# A nanobody against a bacterial DUF5615 domain

The target was a bacterial DUF5615 domain-containing protein, possibly one domain of a longer chain.

Target sequence: MRYYLDEDLSPLAAQTARAHGVDATCSHECGRNGASDDAQLAFAAAEGRVMVTRNARDYCRFTEEFQRLGLPHAGLLLVPPSLPNDAPWRIGLALVQYDRAHPQGMAPYMVDYLRPPTAEK

Starting nanobody: QVQLQESGGGLVQPGGSLTLSCAASGYTSGILIMGWFRQAPGKENEGVAAITIRYGRTTYADSVKGRFTISRDNAKDTVYLRMNSLKPEDTAIYYCASLTLDPSGLSATIYWGQGTQVTVSS

In silico complex, binder last:
Amino acid sequence: MRYYLDEDLSPLAAQTARAHGVDATCSHECGRNGASDDAQLAFAAAEGRVMVTRNARDYCRFTEEFQRLGLPHAGLLLVPPSLPNDAPWRIGLALVQYDRAHPQGMAPYMVDYLRPPTAEK
Amino acid sequence: QVQLQESGGGLVQPGGSLTLSCAASGYTSGILIMGWFRQAPGKENEGVAAITIRYGRTTYADSVKGRFTISRDNAKDTVYLRMNSLKPEDTAIYYCASLTLDPSGLSATIYWGQGTQVTVSS
């Protein structure tokens, strides 16, 4: 799978995932900071990337709207409070763990949570 | 601004085929997704099919899967809807739409065409 992290997630999370062979980028790296949540989801969908965010309420609402409108959507992956922003490499490792656990990918409009990584490096 | 021009609508018999086209002009570099919506008399708008411009990922309403095919020609900024095995319930005004980032990249806007009538009747 390919991933897109919103602006509230550090670029170090995407960099950590890429160092482990996972195709991940973020709003910071794509120059998209400050865009509205629906614009961020539209960009992720257009790129065929799973949207990765901490903002469950807004992105679940927009995911339902995209589904109702028949717009493309590659999946939504939520970062739980157990993966705080002050340890962004752990978010990256959790993403690697998720990617390897889901070789068939996410269904369109699927919503799931990252799990804390079992690997610390 | 994005301008959208539909064509290809008309009257067909049940079981017939039509191909709709939608040409985009203006600020086409911001277009992320193009698609087709339809509105039958007395009914709400229904999303029919959509395609992502860069990678060509498609989505379809369940009511049209296997009968309709959306495709794109990025060199012409044009999308097509090939409609096969048409049924009377496919009768509607078909609208082209684009989900487009503004030049700042801070927001996305849906632009709409004027619509083209498709009528399926014996």

The site centred on a target helix bearing A39, A42, A46 and E47, flanked by the target loop from R32 to S36 and a patch from L69 to P72. Numbering runs sequentially along each chain, not by an antibody scheme, and residues are the binder's unless marked as the target's. All structures and effects on binding were computational predictions, not measurements. Each trial was made on the best design so far, the baseline.

## The CDR2 edge

In trial 1, predicted binding suffered badly with R54Y. In CDR2, R54 had packed against target E47 and formed a salt bridge with it. The variant could not be placed reliably, so I can only infer that the loss of positive charge mattered.

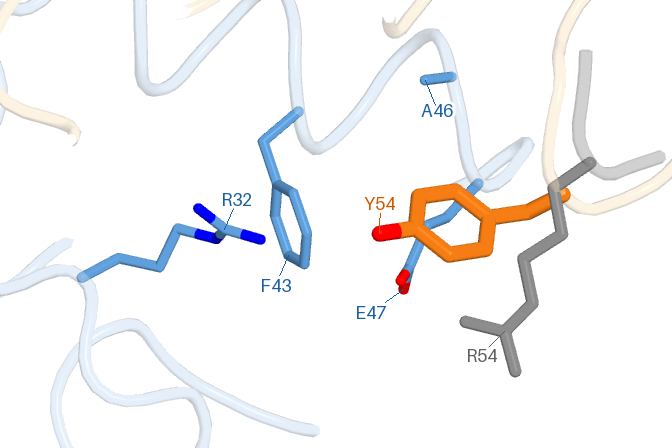
R54Y near target R32, F43, A46 and E47, with the old side chain gray, the new one orange and target residues blue. Dashes in these pictures mark polar contacts in a single prediction; the text follows the consensus of the predictions, so the two can differ.

For the Y55N variant in trial 2, predicted affinity fell relative to the baseline. The tyrosine had lain against target E47, whereas asparagine hydrogen-bonded to it. That bond, made in competition with water, probably did not repay the lost packing.

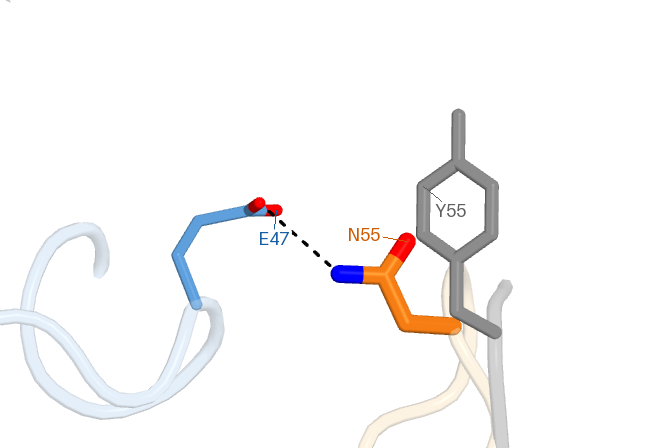
Y55N beside target E47, with the old binder laid onto the new pose.

What R57Y and S107Y did in trial 3 was boost predicted binding, and both were carried forward. R57 had packed against target G48, and the tyrosine extended this to target E47, while R54 gave up its own packing there but kept the salt bridge. Position 107 in CDR3 only grazed target S36 and A39, before and after. The contacts pointed toward position 57, but neither change was tested alone.

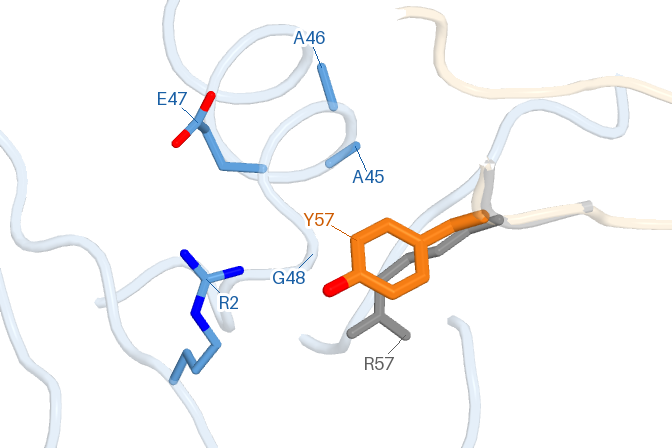
R57Y with target R2, A45, A46, E47 and G48.

## The helix face and its flanks

Predicted affinity following L32S and L101T, in trial 4, turned out far lower. L32 in CDR1 had covered target A42 and A46, and L101 in CDR3 had covered target A39. No dependable pose emerged. Shorter, polar side chains plausibly suited this alanine-rich face poorly, though the blame could not be divided.

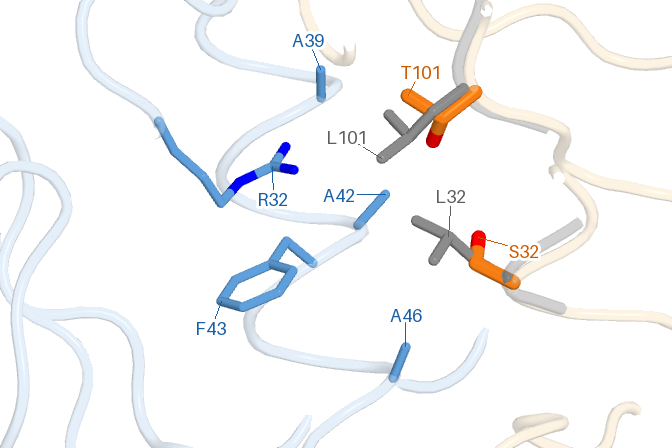
L32S and L101T facing target A39, A42, F43 and A46.

Trial 5 evaluated A108Y, and this binder was predicted to bind far more weakly than the baseline. The CDR3 alanine had sat against target A39, and tyrosine also reached target D38 and A42. L99 picked up target L71, but L101 lost target A39. Despite the wider contact, the ring probably crowded a spot suited to a methyl group.

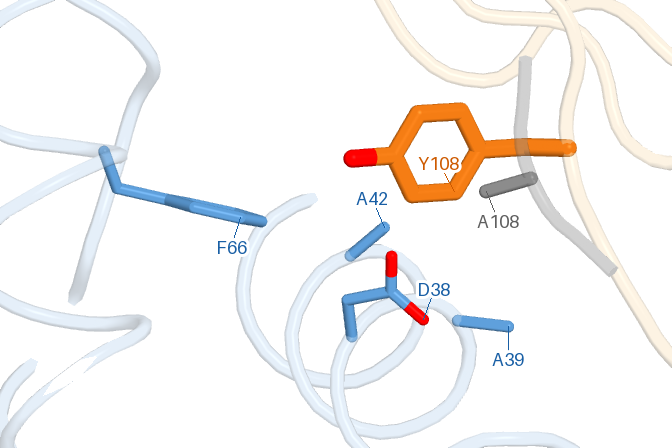
A108Y with target D38, A39, A42 and F66.

With Y57N and L106Y in trial 6, modelled binding suffered. Asparagine surrendered the packing on target E47 and G48, merely brushing the latter. In CDR3, Y106 kept leucine's contacts with target G34 and A35 and its backbone hydrogen bonds to target S36. That made position 57 the likelier cause, without proving it.

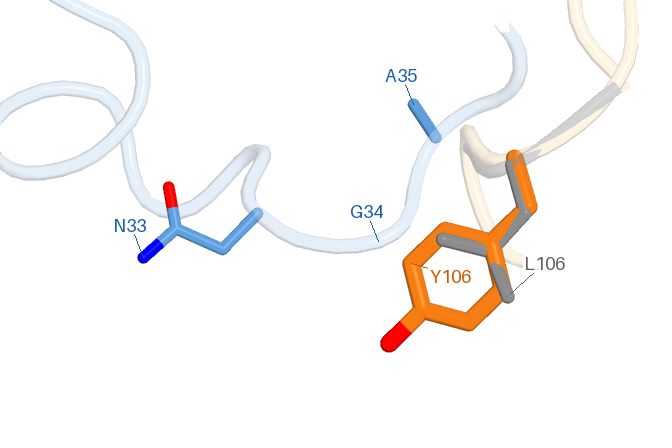
L106Y beside target N33, G34 and A35.

For the variant combining R54Y, Y57W and I110V in trial 7, computed affinity fell steeply. Beforehand, R54 had paired with target E47, Y57 had rested on target E47 and G48, and I110 had scarcely reached target L69. The new complex was too uncertain to read. R54Y had been damaging alone and may have sufficed here, leaving the other changes unjudged.

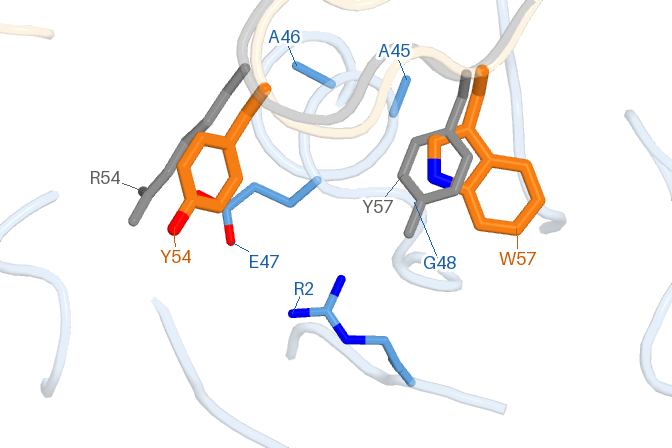
Y57W and R54Y near target R2, A46, E47 and G48.

What L32F did in trial 8 was sharply reduce predicted binding. Phenylalanine kept target A42 and A46 and added target F43, and Y107 settled against target S36. However, L101 lost target A39, L106 lost target A35, and G105 lost its backbone hydrogen bond to target R32. The larger ring seemed to buy local contact at the cost of CDR3's seating.

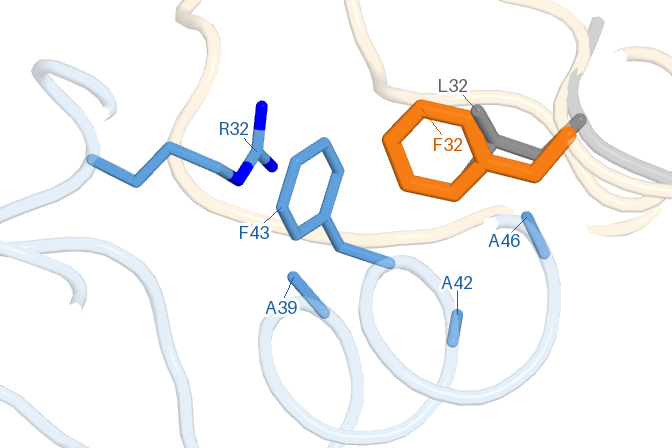
L32F with target R32, A39, A42, F43 and A46.

Expected affinity following L99M, L101Q and G105M, in trial 9, turned out lower. M99 retained target A42 and reached target F66, while Q101 traded packing on target A39 for a hydrogen bond to target R32. M105 lost glycine's backbone bond to that arginine, only skimming it and target A35, and L106 slipped off the same alanine. The losses apparently outweighed the gains, though no single change was isolated.

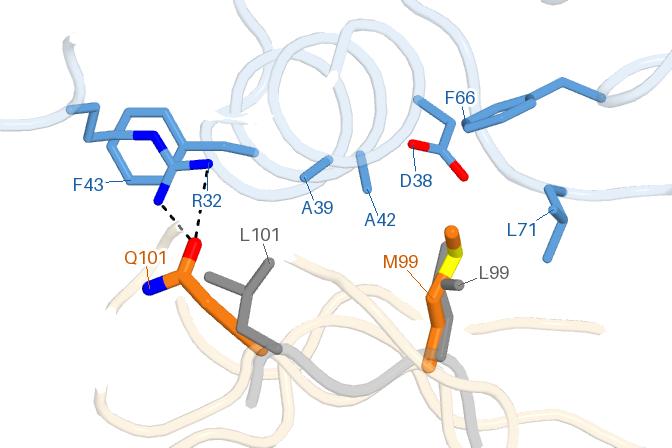
L99M and L101Q among target R32, A39, A42, F66 and L71.

## CDR3 and the loop before the helix

Trial 10 evaluated L106V, which was predicted to bind about as strongly as the baseline and was not kept. Valine lost the packing on target G34 and A35 but preserved the backbone hydrogen bonds to target S36, and Y57 gained a hydrogen bond to target R2. Either that gain compensated, or position 106 contributed mostly through its main chain.

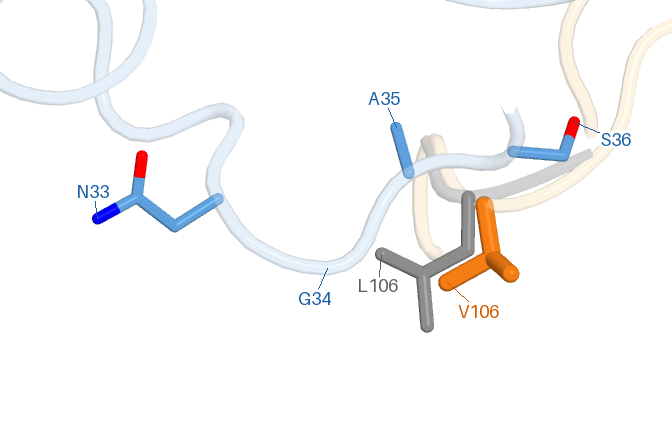
L106V alongside target N33, G34, A35 and S36.

As for L101H in trial 11, predicted binding suffered. Histidine gave up leucine's packing on target A39 and made only glancing contact with target R32. This lone change suggested that an aliphatic side chain served the helix better than a polar ring, consistent with the earlier threonine and glutamine variants.

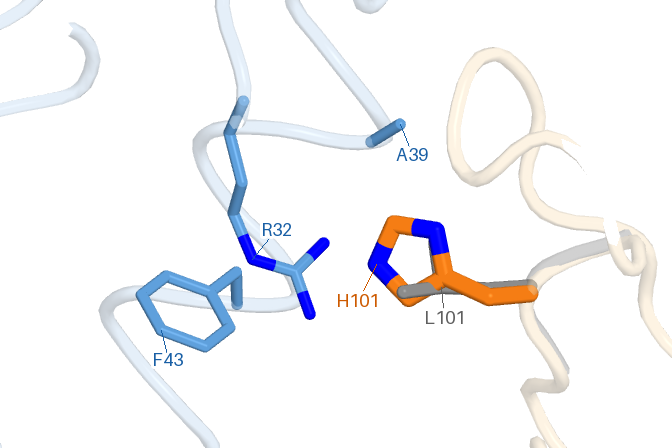
L101H with target R32, A39 and F43.

## Around target P72

For the A50I variant in trial 12, modelled affinity fell far below the baseline. This CDR2 alanine had touched target P72. With isoleucine there was no trustworthy pose, and so no new contacts to explain the result.

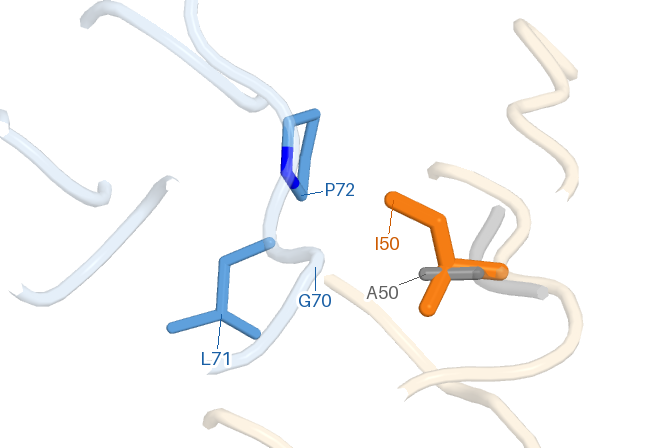
A50I near target G70, L71 and P72.

What A50M did in trial 13 was boost predicted binding, and it joined the baseline. Methionine kept target P72 and added target L71. Since isoleucine is also hydrophobic, shape probably made the difference: a flexible, unbranched chain could reach along the patch, where one branched next to the backbone might not fit.

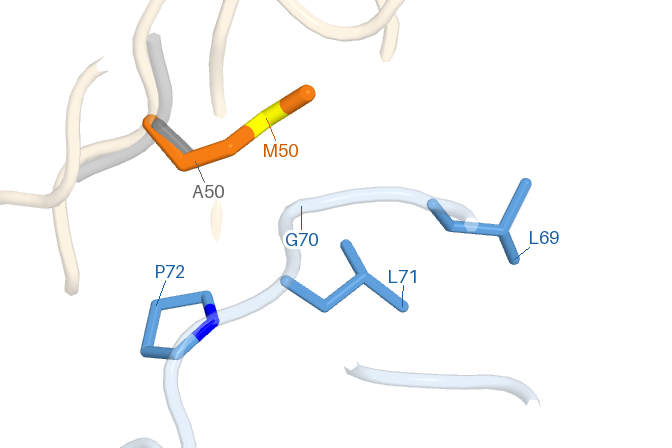
A50M with target L69, G70, L71 and P72.

## Across the CDR loops

Computed affinity following Y57M and L101H, in trial 14, turned out lower. Methionine preserved tyrosine's packing on target E47 and G48, while histidine again left target A39 and hardly met target R32. Given trial 11, L101H was the likelier cause, and the effect of Y57M remained open.

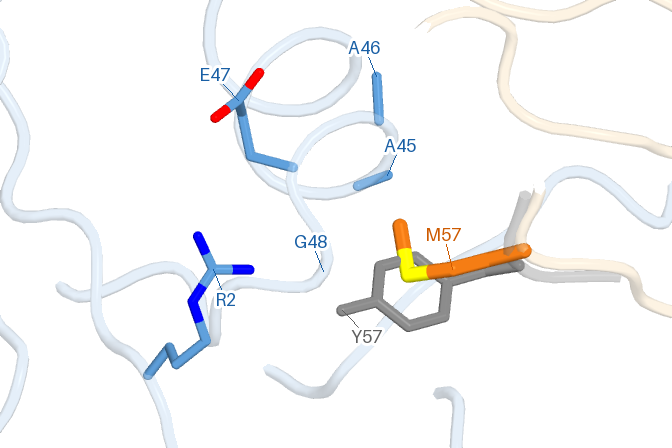
Y57M beside target R2, A46, E47 and G48.

Trial 15 evaluated Y55V, Y57I and L106R together; this binder was predicted to bind more strongly and became the baseline. V55 still packed against target E47, whereas I57 kept only a light touch on target E47 and G48. R106 lost leucine's packing on target G34 and A35 but held the backbone bonds to target S36.

Elsewhere, I33 in CDR1 gained target A46, and R54 came near target R2, a potentially repulsive pairing. A small resettling onto the helix may have helped, but the contacts did not clearly explain the gain or assign it to one change.

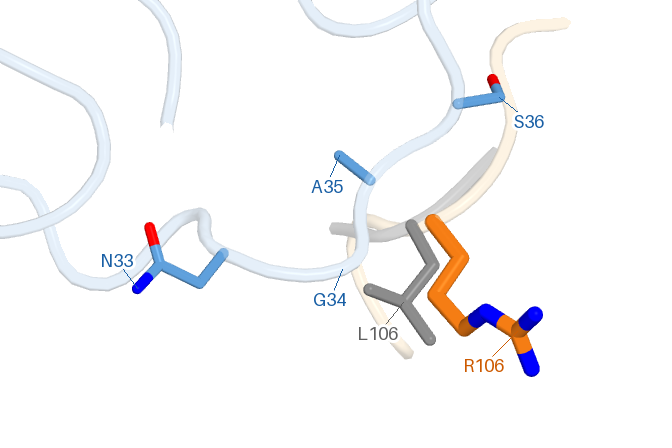
L106R alongside target N33, G34, A35 and S36.

With I33F and R54Y in trial 16, predicted binding suffered heavily. I33 had bridged target A46 and P72, and phenylalanine added target A42, A45 and L71. Y54 escaped the like charge of target R2 but lost the salt bridge, only grazing target A46 and E47. As with the other R54Y variants, the missing ion pair was a plausible cause, although crowding by F33 could not be excluded.

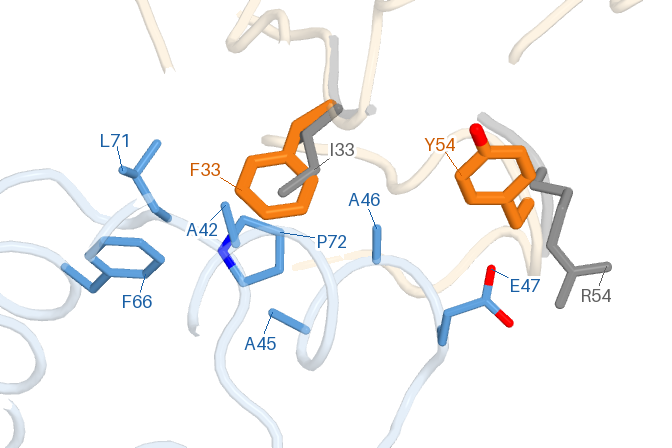
I33F and R54Y with target A42, A45, A46, E47, L71 and P72.

## The whole interface

The best design came from trial 15 and was predicted to bind far better than the starting nanobody, from which it differed by A50M, Y55V, R57I, L106R and S107Y.

Final sequence: QVQLQESGGGLVQPGGSLTLSCAASGYTSGILIMGWFRQAPGKENEGVAMITIRVGITTYADSVKGRFTISRDNAKDTVYLRMNSLKPEDTAIYYCASLTLDPSGRYATIYWGQGTQVTVSS

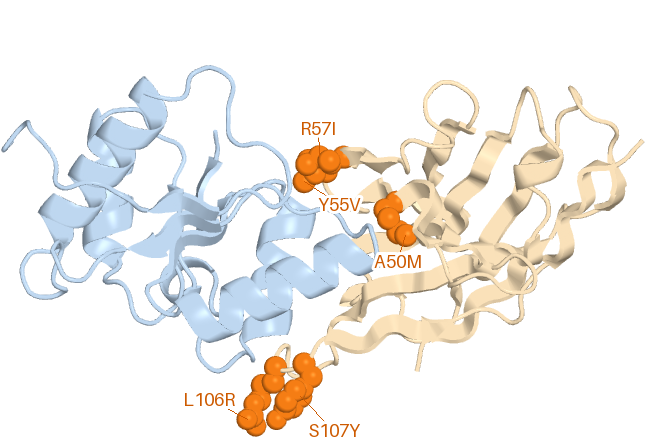
The final complex, with the target pale blue, the binder pale orange and side chains that differ from the start as orange spheres.

The predictions favored closely fitted aliphatic cover for the target's helical alanines, supplied by L32, I33, L99, L101 and a small A108. At the neighboring patch they favored unbranched M50 against target L71 and P72; F37, T52 and T59 also packed on that patch but were never varied. At target E47 they favored a positive R54, with nonpolar packing from position 55. G105 and residue 106 held target R32 and S36 through the backbone, and the side chains at 106 and 57 appeared more negotiable.

The predictions argued against aromatic bulk at 32 or 108, isoleucine at 50, tyrosine at 54, and polar replacements such as asparagine at 55 or histidine at 101. Added contact tended not to pay when it unseated CDR3 or came with loss of the salt bridge.